Scientist: The target is a GNAT family N-acetyltransferase from the Parcubacteria group: MEEKMTVQVSRFTTQTLRISSWREGCEVGHAYLYIMTNDLHDAPFGLVEDVFVEDQYRNQGVGHELMIKLMSLSKQAGVYKLIATSRDDGTRQSVHDWYERLGFKKYGVEFRIDIK

The starting minibinder is: MSAKEKLIEKIRKLVEHFPEESREKPLKRAEEAIERMKKADGDELMEIVANLLSFLTSFAGEEAAKKGNEEAKETLRKVGDAAVKVIQFALKNN

Folding the sequences together gives this model.
């Protein structure tokens, strides 16, 4: 028999939730929650992406509304941690402050490579 | 005091941030939610709390946008800050 040295791939599914806020029949903000699962943890983790509020609705509680619902959904999904990312180039301090007020802590560093 | 009783107390304190003239609807919705909370646990309790806090924040935001005065803007700030503290407490204790 020949020697067996292989790399194998196992696949897992994720769930993506889009949370939206509406005023007078128009969407005024949204956020995405990814529910990530693998076989090393009994529970998934959550990743927050693309939190957006229309300019004219900023400072009217829309961001809080979205994140409160997102946190509740994260709890319902049984996540053991919730991650939010933001670039650390000095242009996003107000976003970083906002996440800290929501209870996030600066924890690690994001590394990015662009694939095409 | 149980975690649920503390949560109810925090919600009632949150409603007190609304000026008396705009408190009727927030108070009614909060008390209705509180009655449902008494009969709920786990995911159902979390959903009731999150929905109430989202409503209260939205109501304060609509008042701030409609009135545009500093009192309404300050109410939104206080309600928003309190709502975050309430949901954080609920996440830790439920």
């Amino acid at each position: 028999m020949e020697e067996k040295m292989t790399v194998q791939v196992s696949r897992f599914t994720t769930q993506t939730l889009r949370i939206s806020s509406w005023r007078e029949g128009c969407e005024v903000g949204h956020a995405y929650l990814y529910i990530m699962t693998n076989d090393l943890h009994d529970a998934p983790f959550g990743l927050v992406e693309d939190v957006f509020v229309e300019d004219q609705y900023r400072n009217q509680g829309v961001g809080h509304e979205l994140m409160i619902k997102l946190m509740s959904l994260s709890k319902q999904a049984g996540v053991y941690k919730l991650i939010a990312t933001s670039r650390d180039d000095g242009t996003r301090q107000s976003v970083h402050d906002w996440y800290e007020r929501l209870g996030f802590k600066k924890y690690g560093v994001e590394f990015r490579i662009d694939i095409k | 005091m149980s975690a649920k009783e503390k949560l109810i107390e925090k919600i009632r304190k949150l409603v007190e941030h609304f000026p008396e003239e705009s408190r009727e609807k927030p108070l009614k919705r909060a008390e209705e939610a509180i009655e449902r909370m008494k009969k709920a646990d786990g995911d159902e309790l979390m959903e009731i709390v999150a929905n109430l806090l989202s409503f209260l924040t939205s109501f304060a935001g609509e008042e701030a946008a409609k009135k545009g005065n500093e009192e309404a803007k300050e109410t939104l700030r206080k309600v928003g800050d309190a709502a975050v503290k309430v949901i954080q407490f609920a996440l830790k204790n439920n």

Colleague: All the structures and binding outcomes here are computed predictions, not measurements.

Scientist: Take Gly61His, where the binder's glycine grazes target Gln60. Is it correct to say this mutant is predicted to outperform the start?

Colleague: Incorrect; it underperforms badly, and no reliable pose emerges. There may be too little room for a bulky ring here.

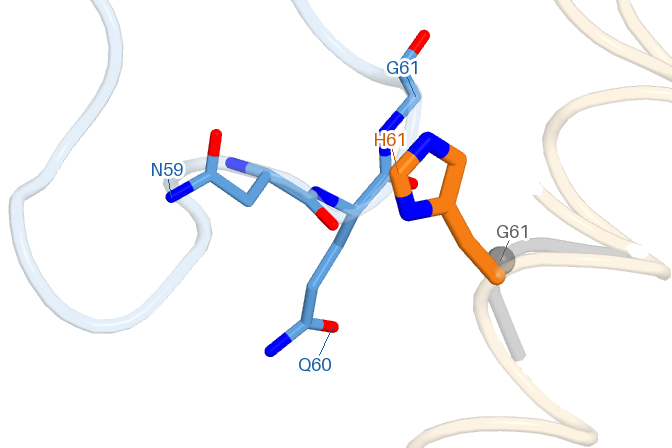
Binder swap Gly61His near target Asn59, Gln60 and Gly61, with old side chains gray, new ones orange and target residues blue. In every panel, a dashed line is a polar contact in that particular model; only those that persist from model to model count as bonds in the text.

Scientist: Binder Ser58 hydrogen-bonds to target Arg23 and Glu65, while Leu91 rests against target Met71 and Lys75. Does Ser58Asp+Leu91Lys help or hurt predicted binding?

Colleague: It hurts, leaving the placement uncertain. Either swap could be responsible, since each puts a charge near a like one: aspartate by Glu65, lysine by Lys75.

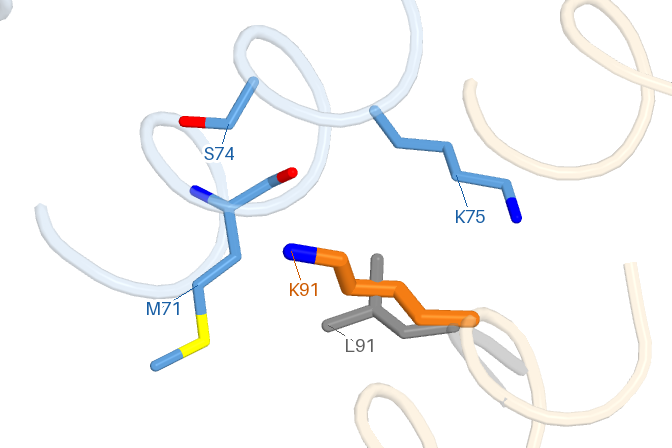
Leu91Lys, overlaid on the earlier pose, with target Met71, Ser74 and Lys75.

Scientist: Ile87, on the binder's fourth helix, leans on target Ile68. Does Ile87Ser hurt predicted binding?

Colleague: Yes, it hurts, and the complex can't be modelled with confidence. Small, polar serine probably leaves that hydrophobic spot uncovered.

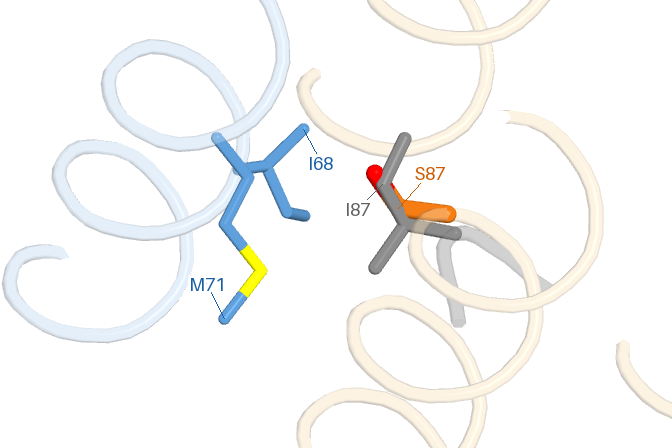
Ile87Ser beside target Ile68 and Met71.

Scientist: Ser54, on the third helix, skims target Glu65, Ile68 and Lys69; Arg77 has no steady partner. Characterise the predicted outcome of Ser54Ile+Arg77Tyr.

Colleague: Improved binding, making this the running best. Ile54 nestles against those same residues, and Tyr77 lies against target Arg101. Binder Asp81 gains a salt bridge to Arg101, though Asn51 loses its hydrogen bond to Lys69. Burying more nonpolar surface or removing a positive charge near Arg101 could each contribute.

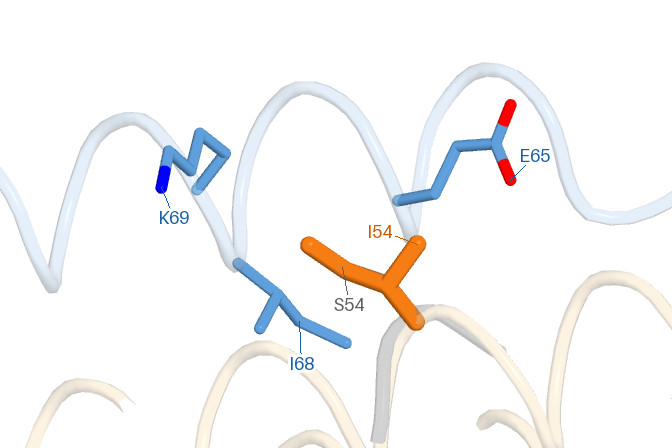
Ser54Ile with target Glu65, Ile68 and Lys69.

Scientist: Binder Glu47 brushes target Ser72 and Gln76. Is Glu47Phe predicted to outperform the running best?

Colleague: No, it underperforms. The ring only grazes target Lys69 and Gln76, so it seems to find little to bury itself against at this polar edge.

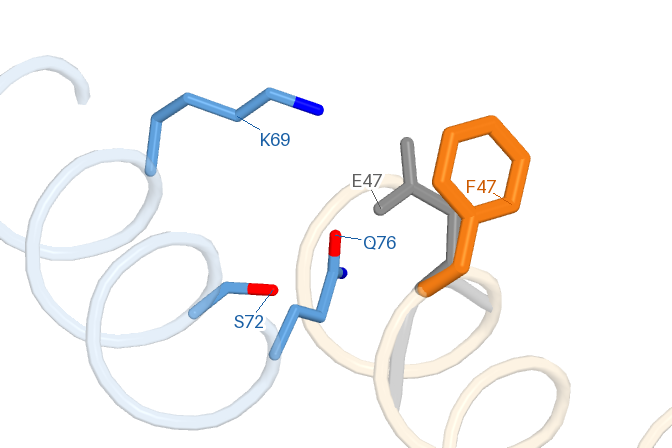
Glu47Phe near target Lys69, Ser72 and Gln76.

Scientist: Back at binder Gly61, lightly touching target Gln60, does Gly61Thr help or hurt in the predictions?

Colleague: It hurts greatly, with no dependable pose. Threonine is smaller than histidine, but apparently still too large.

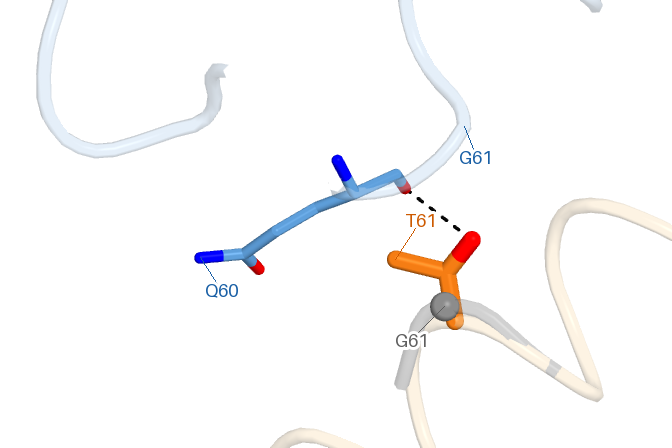
Gly61Thr beside target Gln60 and Gly61.

Scientist: Binder Leu53 and Ile54 both meet target Ile68, and Ile54 also reaches Glu65 and Lys69. Does Leu53Ile+Ile54Phe hurt modelled binding?

Colleague: Yes, severely, and the pose becomes uncertain. Both replacements are hydrophobic, so shape probably matters here, though either could be the misfit.

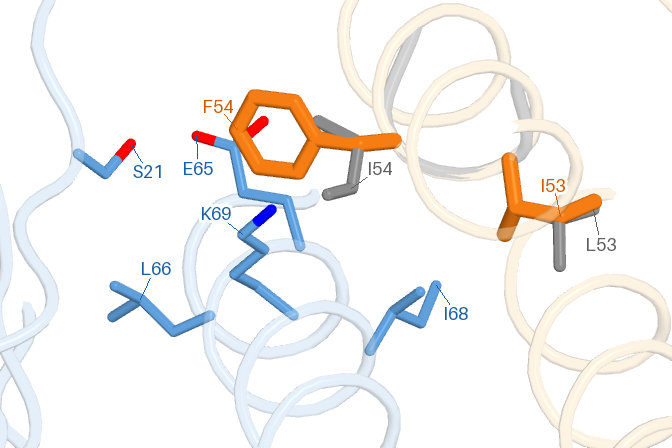
Leu53Ile+Ile54Phe, overlaid on the earlier pose, with target Ser21, Glu65, Leu66, Ile68 and Lys69.

Scientist: Binder Glu62 now only brushes target Arg23, and Ile87 contacts Ile68. How would you characterise the prediction for Glu62Lys+Ile87Met?

Colleague: Improved binding, and both swaps are kept. Met87 spans target Ile68, Met71 and Ser72, while Lys62 lies along Arg23 despite their like charges. Methionine's flexible reach is a plausible explanation, fitting serine's poor showing there, but neither swap is tested alone.

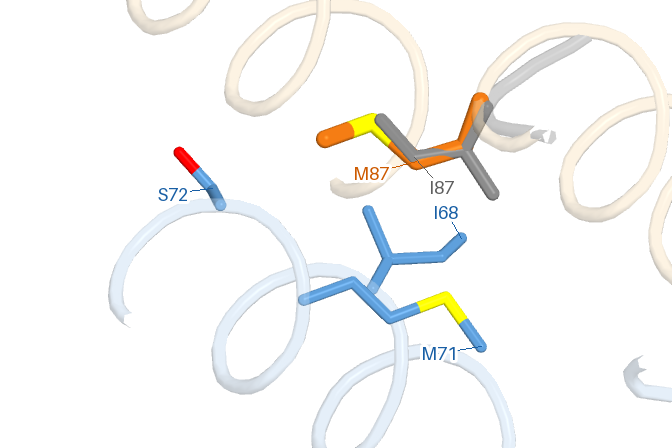
Ile87Met with target Ile68, Met71 and Ser72.

Scientist: Binder Glu47 has no stable contact now. Leu91 sits against target Met71 and Lys75, with a backbone hydrogen bond to the latter. Is it correct that Glu47Asp+Leu91Ile is expected to beat the running best?

Colleague: Correct, and it takes over. Asp47 hydrogen-bonds to target Gln76, binder Asp43 settles against that glutamine, and Ile91 keeps leucine's contacts. The shorter acid may be better placed, although isoleucine could also contribute.

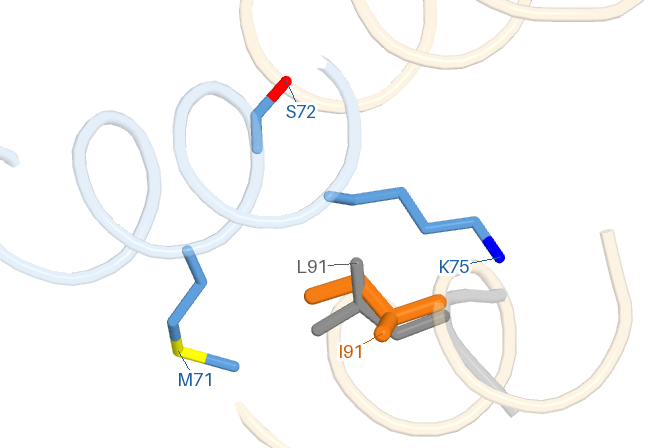
Leu91Ile with target Met71, Ser72 and Lys75.

Scientist: Binder Asp43 touches target Gln76, and Thr57 covers the target's Gly61. Does Asp43Val+Thr57Ser help or hurt predicted binding?

Colleague: It hurts. Val43 still meets Gln76, but Ser57 only skims its neighbours, and binder Ser58 loses its hydrogen bond to target Glu65 as other bonds form elsewhere. Threonine's methyl may fill the space over that glycine, though the valine can't be ruled out.

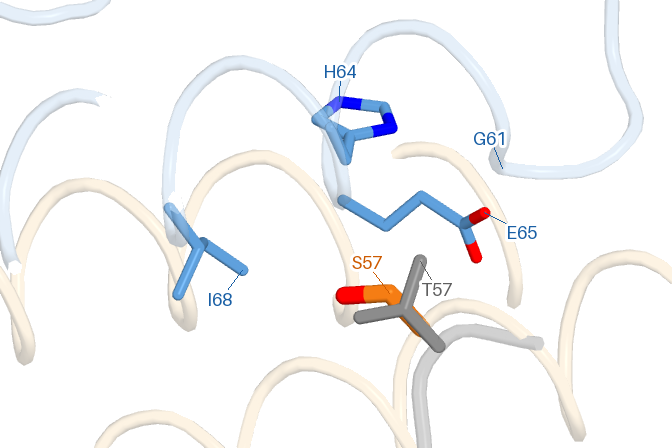
Thr57Ser near target Gly61, His64, Glu65 and Ile68.

Scientist: Binder Ala50 makes slight contact with target Ile68 and Ser72. Is Ala50Leu predicted to hurt binding?

Colleague: Yes, by a lot. Leu50 presses against Ile68, Lys69 and Ser72, but binder Asp43 and Asp47 lose target Gln76, and Met46 loses Lys75. The added bulk probably wedges that end of the helix away.

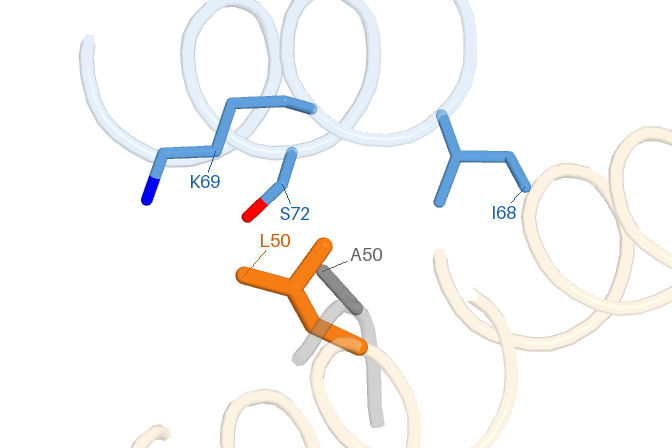
Ala50Leu with target Ile68, Lys69 and Ser72.

Scientist: Return to binder Leu53 and Ile54, both against target Ile68. Characterise the computed outcome of Leu53Pro+Ile54Lys.

Colleague: Greatly impaired binding, without a credible pose. Proline tends to break helices, and lysine brings charge into a hydrophobic contact beside target Lys69. Either might suffice.

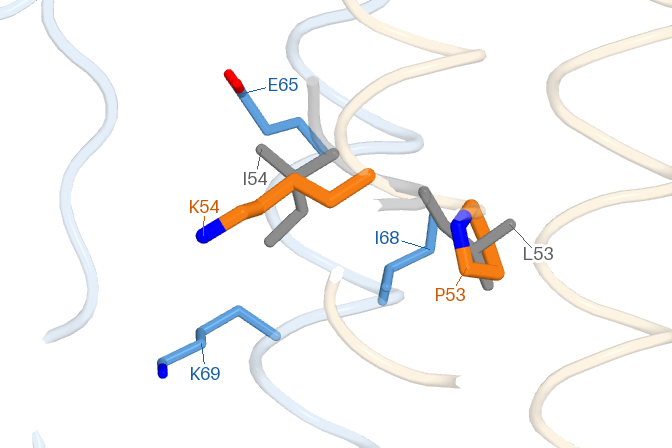
Leu53Pro+Ile54Lys near target Glu65, Ile68 and Lys69.

Scientist: Binder Asp47 bonds to target Gln76, and Leu53 contacts Ile68. Would Asp47Lys+Leu53Phe be expected to outperform the running best?

Colleague: No, it falls far short, and its placement is unresolved. Lysine may be repelled by target Lys69, or phenylalanine may crowd Ile68; this mutant can't separate the two.

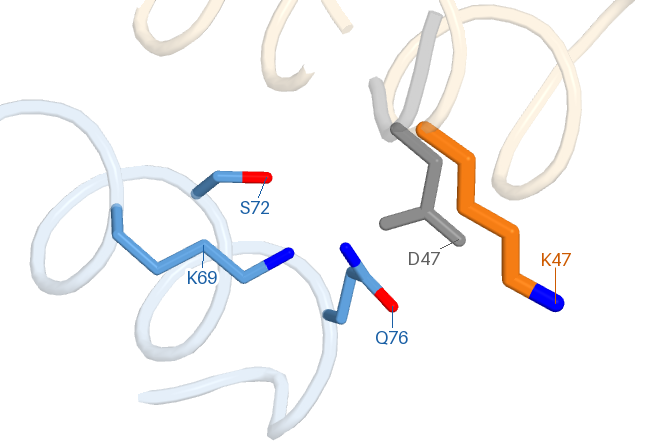
Asp47Lys, overlaid on the earlier pose, with target Lys69, Ser72 and Gln76.

Scientist: Binder Gly80 grazes target His64, and Ile91 holds Met71 and Lys75. Does Gly80His+Ile91Leu help or hurt in the model?

Colleague: It hurts substantially. His80 meets target Gly61 and hydrogen-bonds to His64, but binder Thr57 loses that glycine and Ser58 loses Glu65. Leu91 keeps the same contacts and appears in earlier running bests, so I suspect the rigid ring displaces the neighbouring helix, though that isn't isolated.

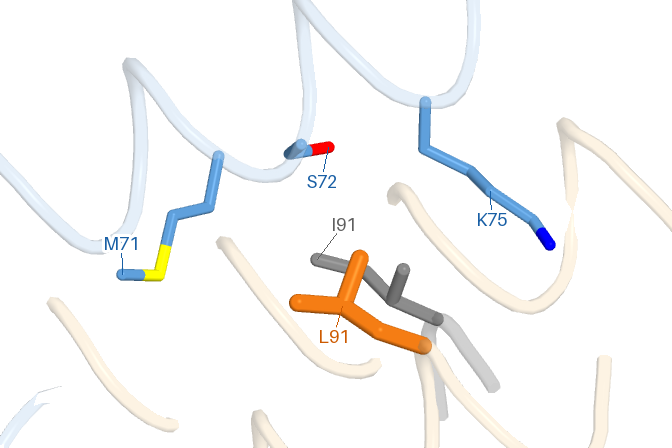
Ile91Leu with target Met71, Ser72 and Lys75.

Scientist: Staying with binder Gly80, at the edge of target His64, does Gly80Glu hurt predicted binding?

Colleague: No, it helps, and becomes the running best. Glu80 lies against His64 and forms a salt bridge with target Arg101, while binder Ser58 trades Glu65 for Arg23. So there is room for a side chain, and a flexible acid probably suits it by reaching the arginine.

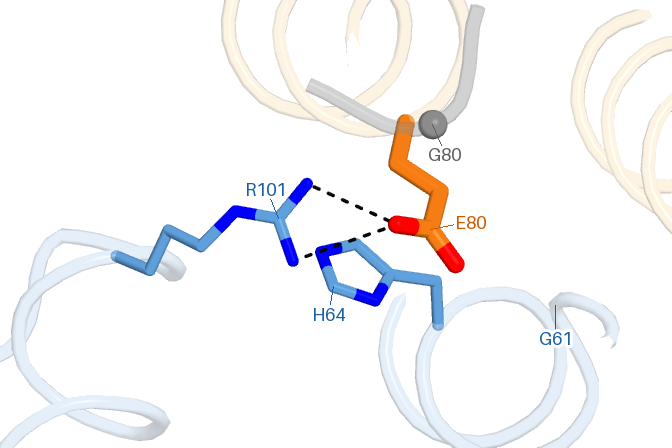
Gly80Glu with target Gly61, His64 and Arg101.

Scientist: Binder Ala50 still skims target Ile68 and Ser72. Characterise the prediction for Ala50Tyr.

Colleague: Much weaker binding. Tyr50 rests on Ser72, but binder Met46 loses that serine, and Asp43 and Asp47 lose target Gln76. As with leucine, a large side chain seems to pry this end apart.

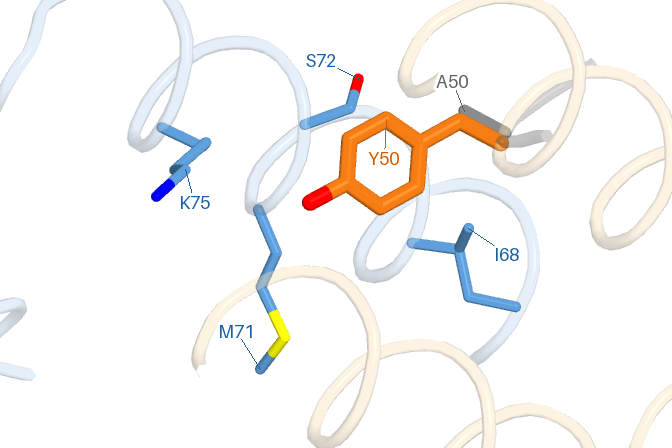
Ala50Tyr near target Ile68, Met71, Ser72 and Lys75.

Scientist: Binder Asp43 lies against target Gln76, while Lys92 has no lasting contact. Is it correct to say Asp43Asn+Lys92Ala improves on the running best in the predictions?

Colleague: Incorrect; performance is on par, so neither swap is kept. Asn43 still meets Gln76 and Ala92 has no regular partner, suggesting that neither charge is essential.

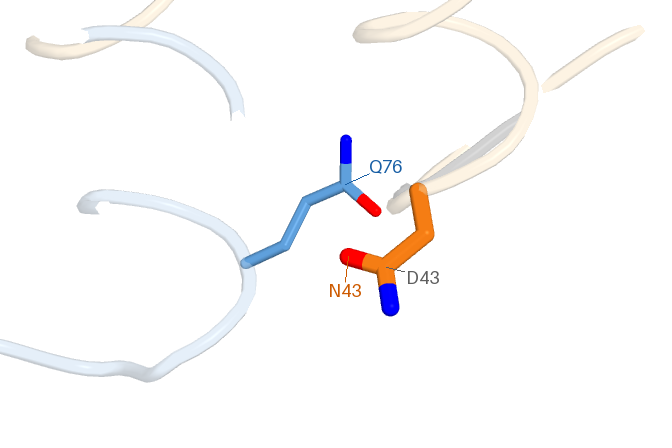
Asp43Asn beside target Gln76.

Scientist: What about Gly61Ala, where the binder's glycine brushes target Gln60? Does it help or hurt predicted binding?

Colleague: It hurts badly. Ala61 makes firmer contact with Gln60, and the binder gains contact with target His64. But Leu53 loses target Ile68, Thr57 loses target Gly61, and Ser58 loses Arg23. Even a methyl appears to shift the helix, consistent with histidine and threonine.

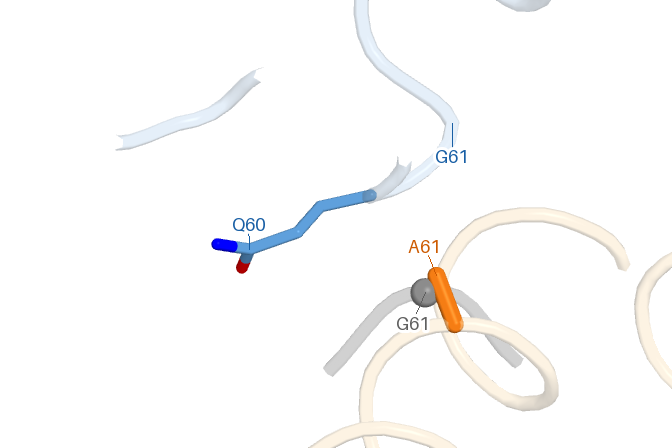
Gly61Ala beside target Gln60 and Gly61.

Scientist: Binder Met46 contacts target Ser72 and Lys75, and Asn51 only grazes Lys69. Does Met46Leu+Asn51Asp hurt expected binding?

Colleague: No, it is essentially unchanged, and the running best stays. Asp51 forms a salt bridge with Lys69, while Leu46 keeps Lys75 but loses Ser72. The effects may cancel, or both may be small.

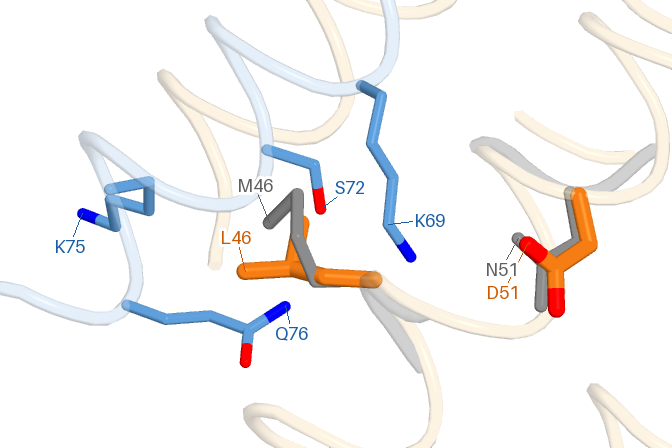
Met46Leu+Asn51Asp with target Lys69, Ser72, Lys75 and Gln76.

Scientist: Which design comes out best overall?

Colleague: The one carrying Glu47Asp+Ser54Ile+Glu62Lys+Arg77Tyr+Gly80Glu+Ile87Met+Leu91Ile. It has a confidently modelled interface and is predicted to bind far better than the start: MSAKEKLIEKIRKLVEHFPEESREKPLKRAEEAIERMKKADGDELMDIVANLLIFLTSFAGKEAAKKGNEEAKETLYKVEDAAVKVMQFAIKNN

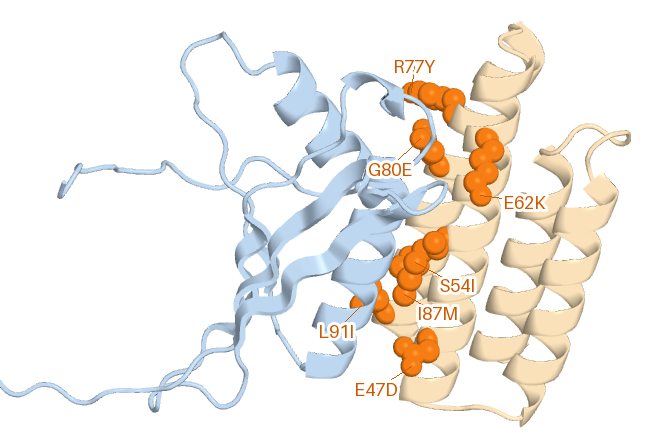
The final complex, with the target pale blue, the binder pale orange and side chains that differ from the start as orange spheres.

Scientist: So what does this target want from a binder?

Colleague: The predictions favor two helices fitted closely against the target helix bearing Ile68 and Met71. Binder Leu53, Ile54, Met87 and Ile91 supply the nonpolar core, while Val84 and Gln88 hold target Leu102. Around that, they favor polar partners: Glu80 and Asp81 for target Arg101, with Tyr77 alongside, Asp47 for Gln76, and Ser58 for Arg23. Only Glu80's gain is isolated; the other retained swaps arrive in pairs.

They also favor keeping tight spots small, with glycine at binder position 61 and alanine at 50, and leaving Thr57 over the target's glycine. Avoid bulk at 50 and 61, serine at 87 and phenylalanine at 47, and be wary of reshaping 53 and 54 or putting histidine at 80. A new contact is a poor bargain when it appears to push the rest of the interface apart.